Interviewer: The target is a peptidase S8 pro-domain domain-containing protein from Bursaphelenchus: MADQVTLKLKEADDNKAKEVAELYGFEVKGESFMESHYFLHYSNPSLTVEQKQTQLEQLNSDPFVHWAKSTSPKSV

The starting nanobody, numbered sequentially along its chain, is: QVQLVESGGGLVQAGDSLRLSCAASGRTSTLLAMGWFRQAPGKERERVASIILALGITDYADSVKGRFTISRDNAKRTLYLQMNTLKPEDTAVYYCAARDDSGVIYWGQGTQVTVSS

Folding the sequences together gives this model.
Amino acid sequence: MADQVTLKLKEADDNKAKEVAELYGFEVKGESFMESHYFLHYSNPSLTVEQKQTQLEQLNSDPFVHWAKSTSPKSV
Amino acid sequence: QVQLVESGGGLVQAGDSLRLSCAASGRTSTLLAMGWFRQAPGKERERVASIILALGITDYADSVKGRFTISRDNAKRTLYLQMNTLKPEDTAVYYCAARDDSGVIYWGQGTQVTVSS
Repeated sequence: MADQVTLKLKEADDNKAKEVAELYGFEVKGESFMESHYFLHYSNPSLTVEQKQTQLEQLNSDPFVHWAKSTSPKSV
Repeated sequence: QVQLVESGGGLVQAGDSLRLSCAASGRTSTLLAMGWFRQAPGKERERVASIILALGITDYADSVKGRFTISRDNAKRTLYLQMNTLKPEDTAVYYCAARDDSGVIYWGQGTQVTVSS
């Protein structure tokens, strides 16, 4: 499972993105390329695949989150 | 280290179409997102269109929705911007940008697009 997650909030809010990420065990990393989209890393690097899936599902349940999805680096 | 080279700009008339290309080279396997930005004289650079590479999810500035389309060709490592129904207010230098998995942003040199009435 990828170590990075793309988060889309229902509205653009950099502070809310940080708050929501931290609440569910993620950190916002780097600059966003899209309004309301943020790149997250799992705060705990030792999670199992099942634990990563559970955290991602919990993040997706948050009322401010439009969606969150695992994201791997990819060539163009 | 990623290098980006834009091409396809030029002088056109309002209502015309142009397609911009951005050829990427170097360590492109580390990229998360790419996009097109533009800057008109005396204005701040603004995002035009972006794509999250792994997900294929795109986003556009309101001013270009329905007229511009971002796309890519993985085999050629090239990002495109199809610009239809061009307006004088689209006149700008257009930049390709790429963001890697560490948060580093790479920029191309820019290509001029000029739309006359």

Designer: Every structure and outcome here is predicted, and none has been confirmed by experiment.

Interviewer: The first variant combines I52H in CDR2 with S102D in CDR3. How does it fare?

Designer: It scores above the starting design and becomes the incumbent. I52 rests only against the target's M34, whereas histidine also reaches F39 and T71 and hydrogen-bonds to T6. D102 merely grazes the target's K29 and H41. A flat ring with polar nitrogens plausibly suits that mix of greasy and hydroxyl side chains, though the two changes aren't separated.

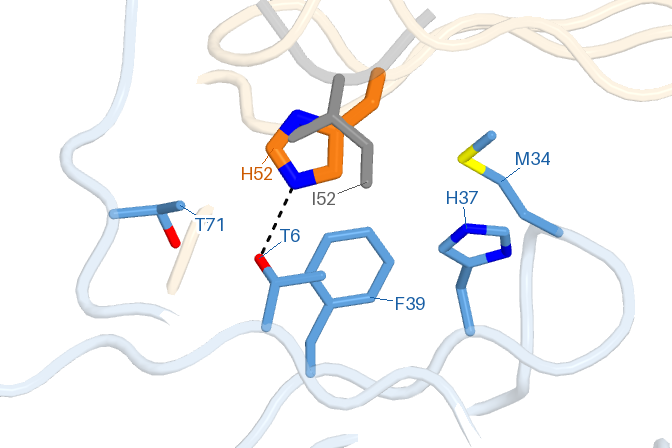
I52H beside target T6, M34, H37, F39 and T71, with the old side chain gray, the new one orange and target residues blue. These views use one predicted model apiece and draw its polar contacts as dashes; the text follows the consensus of the predictions, so the two can differ.

Interviewer: What about L55I in CDR2, with D102N?

Designer: That pair is expected to hurt. L55 lies against the target's W67 and T71, while isoleucine, branching closer to the backbone, keeps only W67. N102 stays as peripheral as the aspartate but lacks its charge. Either difference could matter.

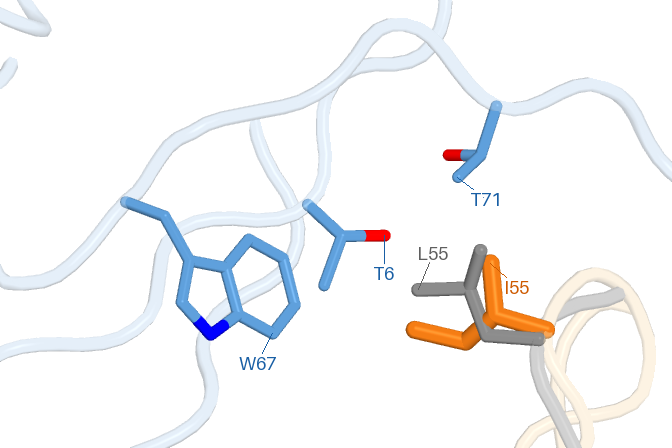
L55I with target T6, W67 and T71.

Interviewer: And A33G alone, in CDR1?

Designer: It scores far below the incumbent. The alanine's methyl group nestles against the target's F33 and F39, and glycine hardly reaches F33. Removing it probably leaves a gap beside the rings and may loosen the loop.

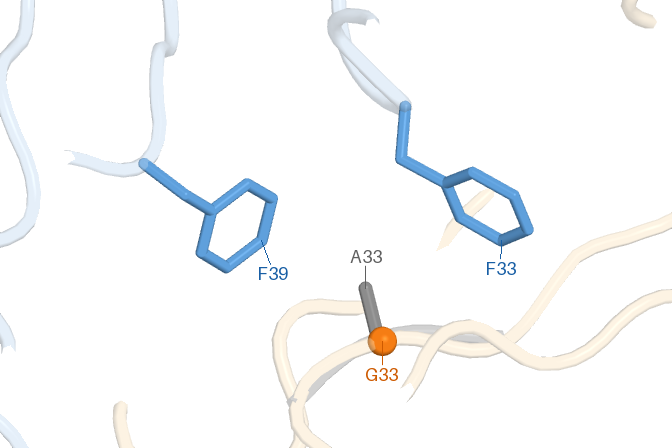
A33G with target F33 and F39.

Interviewer: Suppose A33G comes with L31M, also in CDR1.

Designer: Together they are computed to be favorable, and both enter the incumbent. Position 31 keeps its backbone hydrogen bond to the target's K74, and methionine adds contact with V76. Nearby, the binder's S29 pairs its backbone with target V76, and its T30 settles against P73 and K74. Since glycine alone is so costly, methionine makes the difference here, perhaps by reseating the loop along the target's final strand.

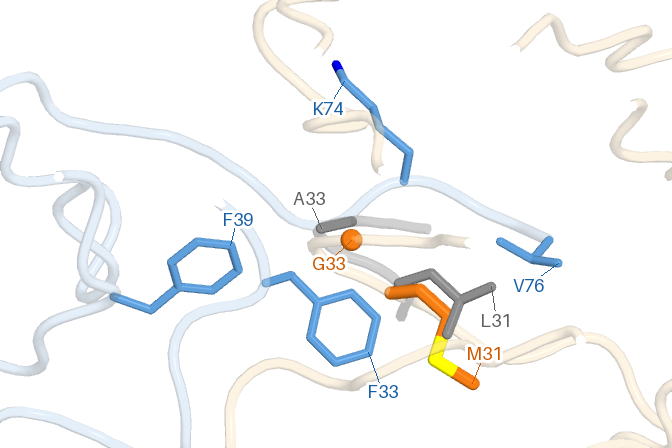
L31M and A33G with target F33, F39, K74 and V76.

Interviewer: What does A98V do in CDR3?

Designer: It is expected to hurt. Alanine skims the target's F33, and valine only adds a faint touch of V76. CDR1 meanwhile trades the contacts just gained at S29 and T30 for different backbone bonds, so the extra bulk may disturb that neighboring loop.

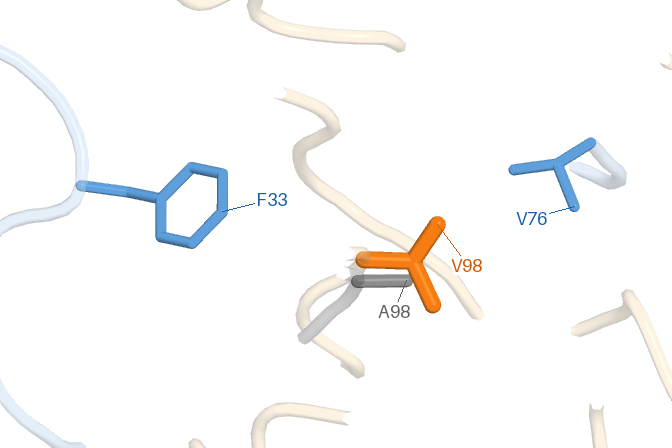
A98V with target F33 and V76.

Interviewer: How about G35F in CDR1 and L53W in CDR2?

Designer: They score far below the incumbent, and no reliable complex is predicted. G35 sits at the fringe of the target's F33, and L53 leans on K74. Either large ring might crowd its surroundings, but there are no dependable new contacts to inspect.

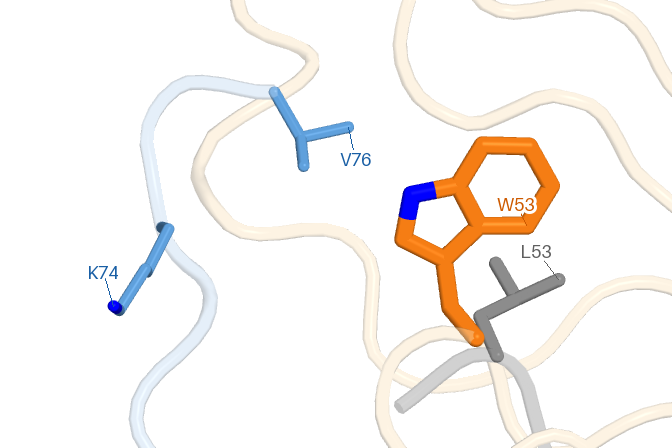
L53W with target K74 and V76.

Interviewer: And G33Y with I51T in CDR2?

Designer: That is computed to be strongly unfavorable, leaving the binder's placement uncertain. The original residues only brush the target's F33 and M34, respectively. Tyrosine may overfill a space that once held a methyl, or threonine may weaken the nanobody's own hydrophobic packing.

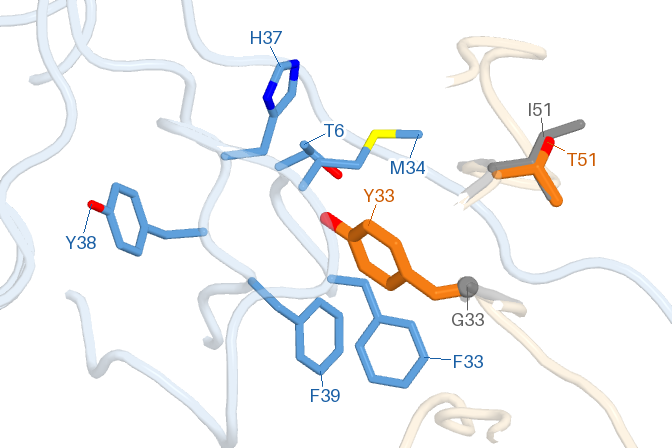
G33Y and I51T with target T6, F33, M34, H37, Y38 and F39.

Interviewer: What happens with G35Y and, in CDR2, S50P?

Designer: They score about level with the incumbent, which stays. Tyrosine gains real contact with the target's F33. Proline touches F33 and M34 but gives up serine's hydrogen bond to the F33 backbone, and the binder's F37 and A97 lose that ring. Gains and losses seem to cancel. So an aromatic can fit at 35, at least alongside P50.

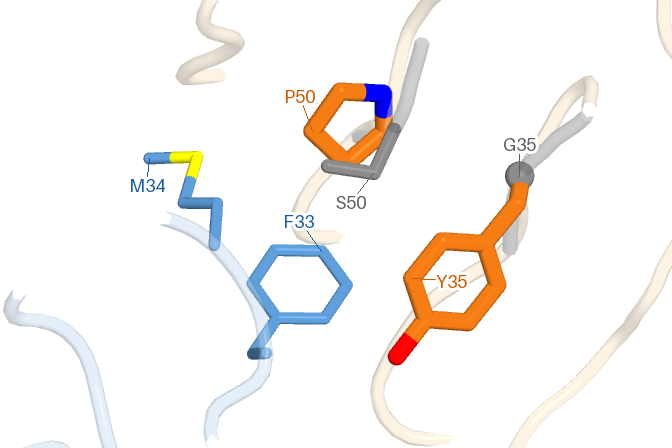
S50P and G35Y with target F33 and M34.

Interviewer: Take L32F in CDR1 together with H52Q.

Designer: They are expected to hurt badly, and the prediction settles on no clear arrangement. L32 normally fits among the target's Q4, F39 and P73, while H52 meets F39 too and bonds to T6. Phenylalanine may be too bulky, and glutamine lacks histidine's flat ring. I can't divide the blame.

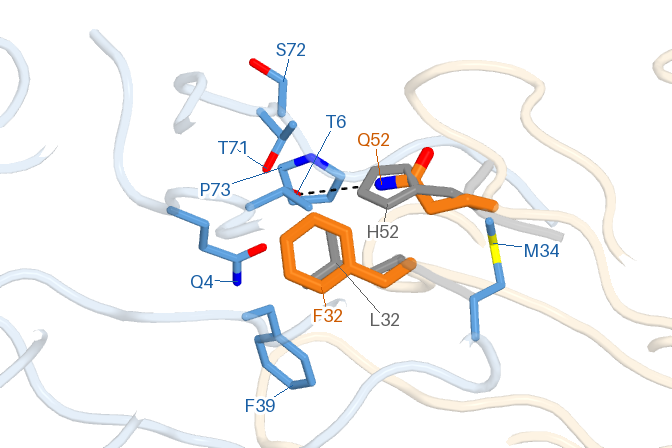
H52Q and L32F with target Q4, T6, M34, F39, T71, S72 and P73.

Interviewer: What if M31L and H52I restore two starting residues?

Designer: That variant scores below the incumbent. Leucine keeps the backbone bond to the target's K74 but loses V76, and the contacts of the binder's S29 and T30 go too. Isoleucine finds target M34, H37 and F39, yet loses T71 and cannot hydrogen-bond to T6. This supports methionine and histidine as a pair.

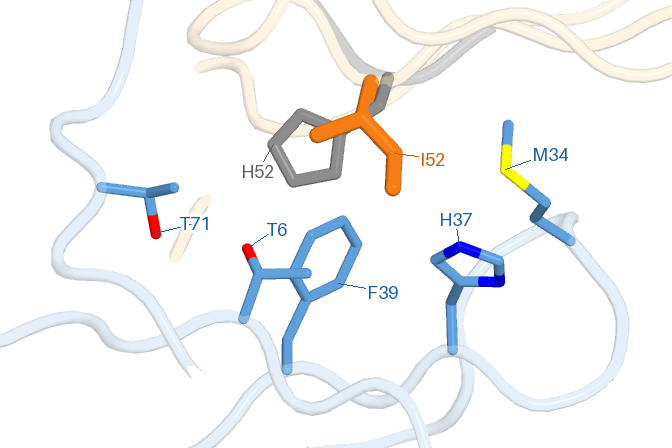
H52I with target T6, M34, H37, F39 and T71.

Interviewer: How do S50R and T58V fare in CDR2?

Designer: They are computed to be highly unfavorable. Arginine preserves serine's bond to the target's F33 backbone and adds contact with M34, which position 58 hardly touches either way. However, the binder's F37 loses target F33, and its D59 loses a bond to the E35 backbone. A long, charged side chain may sit poorly in this hydrophobic region, though valine could contribute.

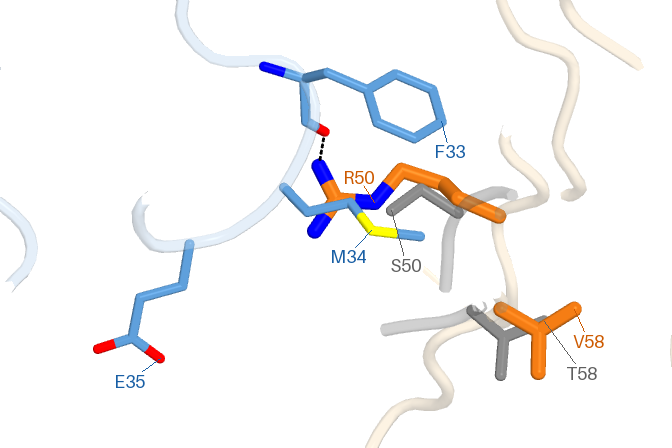
S50R and T58V with target F33, M34 and E35.

Interviewer: And L53Y by itself?

Designer: It scores far below the incumbent, with no trustworthy docking. Leucine lies against the target's K74, whose long hydrocarbon stem can suit an aliphatic partner. Both variants with an aromatic here fare badly, which suggests limited room, and this one isolates the position.

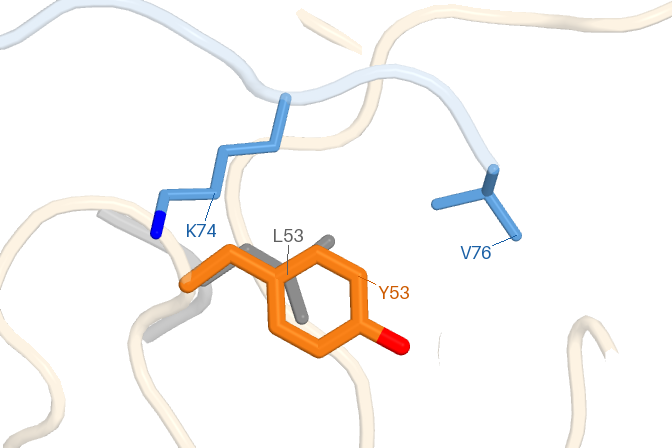
L53Y with target K74 and V76.

Interviewer: What of H52R with R99V in CDR3?

Designer: The pair is expected to hurt severely, and no convincing complex emerges. Besides replacing the histidine that bonds to the target's T6, it removes R99, which lies along target F33 and F39 and hydrogen-bonds to the K29 backbone. Valine has neither that reach nor a polar tip, but either change could be responsible.

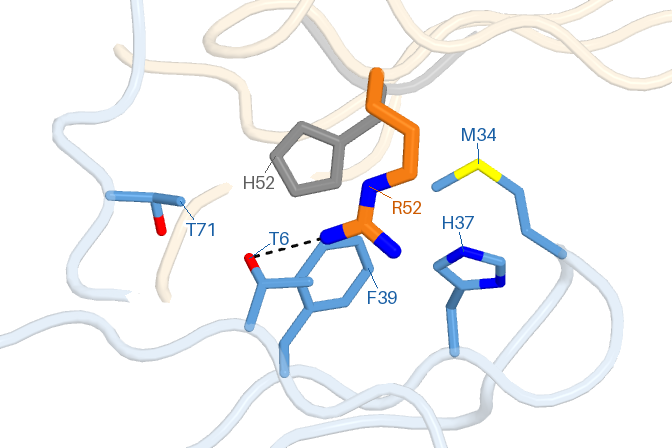
H52R with target T6, M34, H37, F39 and T71.

Interviewer: Then H52S alone?

Designer: That is computed to be very unfavorable, again without a dependable binding position. Serine can form hydrogen bonds but is probably too short to span the target's T6, F39 and T71 as histidine does. Since isoleucine still gives a defined complex, compact bulk appears to matter here as well as polarity.

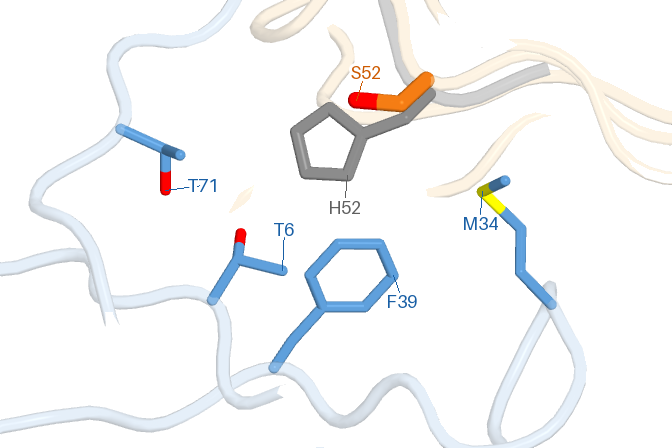
H52S with target T6, M34, F39 and T71.

Interviewer: What does A97G do in CDR3?

Designer: It scores below the incumbent. Alanine presses against the target's F33, and glycine scarcely meets it. The binder's R99 gains a bond to the target's E31 backbone, but that apparently doesn't repay the missing methyl.

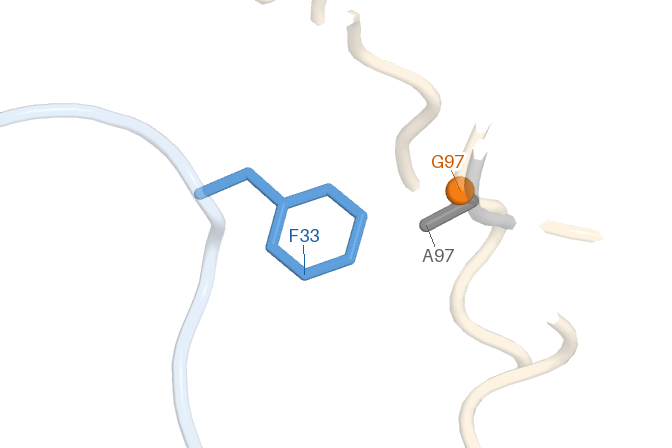
A97G with target F33.

Interviewer: And A97L, combined with L55Q?

Designer: They are expected to hurt a great deal, and the interface becomes uncertain. L55 normally covers the target's T6, W67 and T71, a surface that may suit polar glutamine poorly. Leucine at 97 could also be too large for alanine's place beside target F33. Their effects aren't separated.

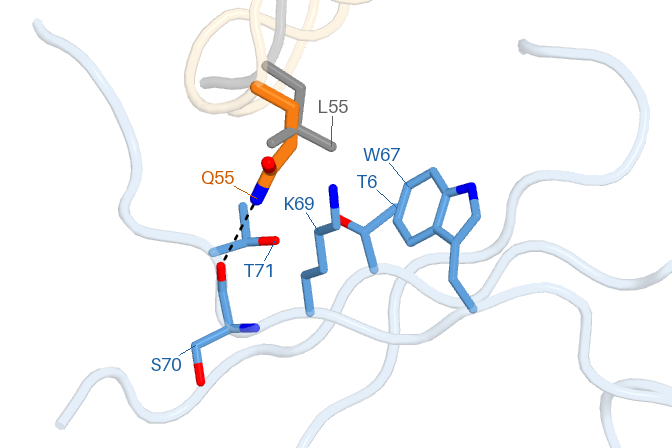
L55Q with target T6, W67, K69, S70 and T71.

Interviewer: How does I57M fare in CDR2?

Designer: It is computed to be unfavorable. Methionine keeps isoleucine's contacts with the target's M34 and W67 and even adds H37, so the contacts don't explain the result. Holding a more flexible side chain in place might carry a cost.

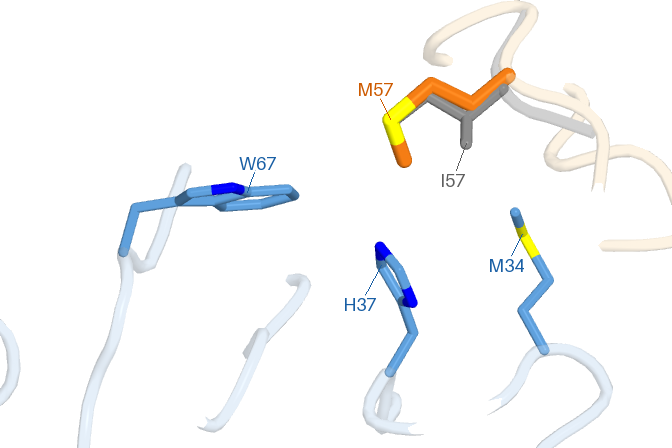
I57M with target M34, H37 and W67.

Interviewer: What about L32Q with D101H in CDR3?

Designer: That variant scores far below the incumbent. Glutamine gains a hydrogen bond to the target's Q4 and keeps F39, but loses leucine's contact with P73. Position 101 keeps its backbone bond to target H41 and loses the one to Q4. The binder's S29 and T30 also let go of the target's tail, so a new polar bond seems poor compensation for the combined disruption.

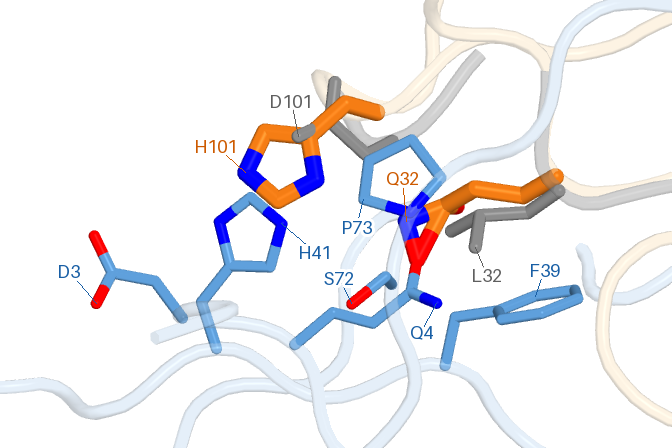
D101H and L32Q with target D3, Q4, F39, H41, S72 and P73.

Interviewer: And A54D in CDR2?

Designer: It is expected to help and joins the incumbent. Alanine touches only the target's T71. Aspartate keeps that contact, hydrogen-bonds to the S72 backbone and forms a salt bridge with K74. A short acidic side chain can serve both a backbone donor and a positive charge, which probably explains the gain.

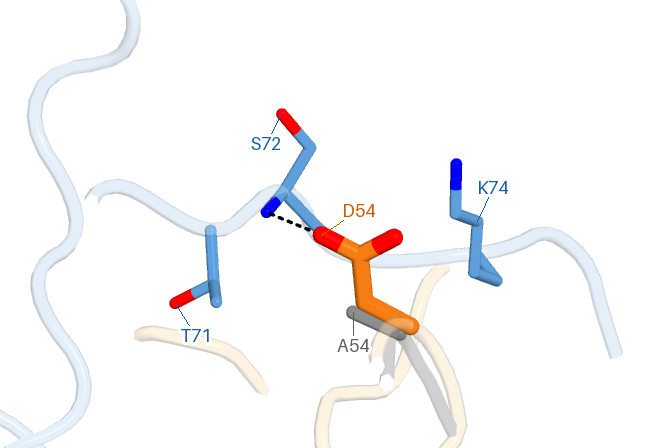
A54D with target T71, S72 and K74.

Interviewer: Which design comes out best overall?

Designer: The one carrying L31M, A33G, I52H, A54D and S102D, which scores far above the start and has a confidently predicted interface: QVQLVESGGGLVQAGDSLRLSCAASGRTSTMLGMGWFRQAPGKERERVASIHLDLGITDYADSVKGRFTISRDNAKRTLYLQMNTLKPEDTAVYYCAARDDDGVIYWGQGTQVTVSS

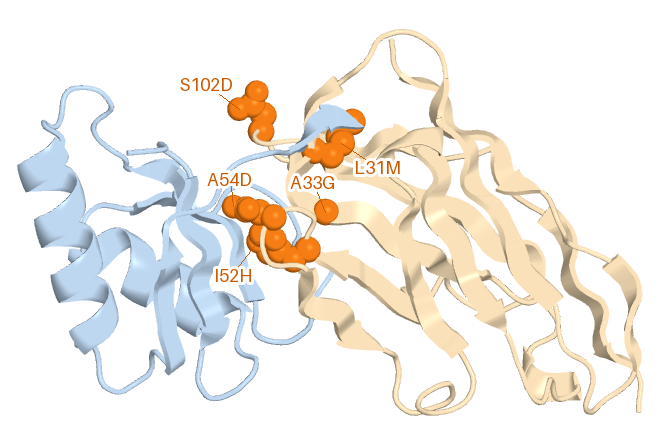
The whole final complex, with the target pale blue, the binder pale orange and side chains that differ from the start as orange spheres.

Interviewer: So what does this target want from a binder?

Designer: The predictions favor close hydrophobic cover over the target's F33, M34 and F39. On the binder, that comes from L32, framework F37, the small A97 and the stem of R99, with S50 and R99 also bonding to target backbone. Binder position 52 does best with histidine, which combines bulk with a hydrogen bond to the target's T6. Beside it, the binder's L55 and I57 are preferred against target W67, even over similar hydrophobic residues.

Along the target's tail, the predictions favor backbone pairing with CDR1, methionine at binder position 31 against V76, and leucine at 53 and aspartate at 54 against K74. The separate value of the binder's D102 is unresolved, and its G33 is supported only in company with M31.

They disfavor an aromatic at binder position 53, serine at 52, extra bulk at 98, and removing a methyl at 33 or 97 without compensation. Polar replacements at 32 or 55 and arginine at 50 also look risky, though these appear only alongside other changes.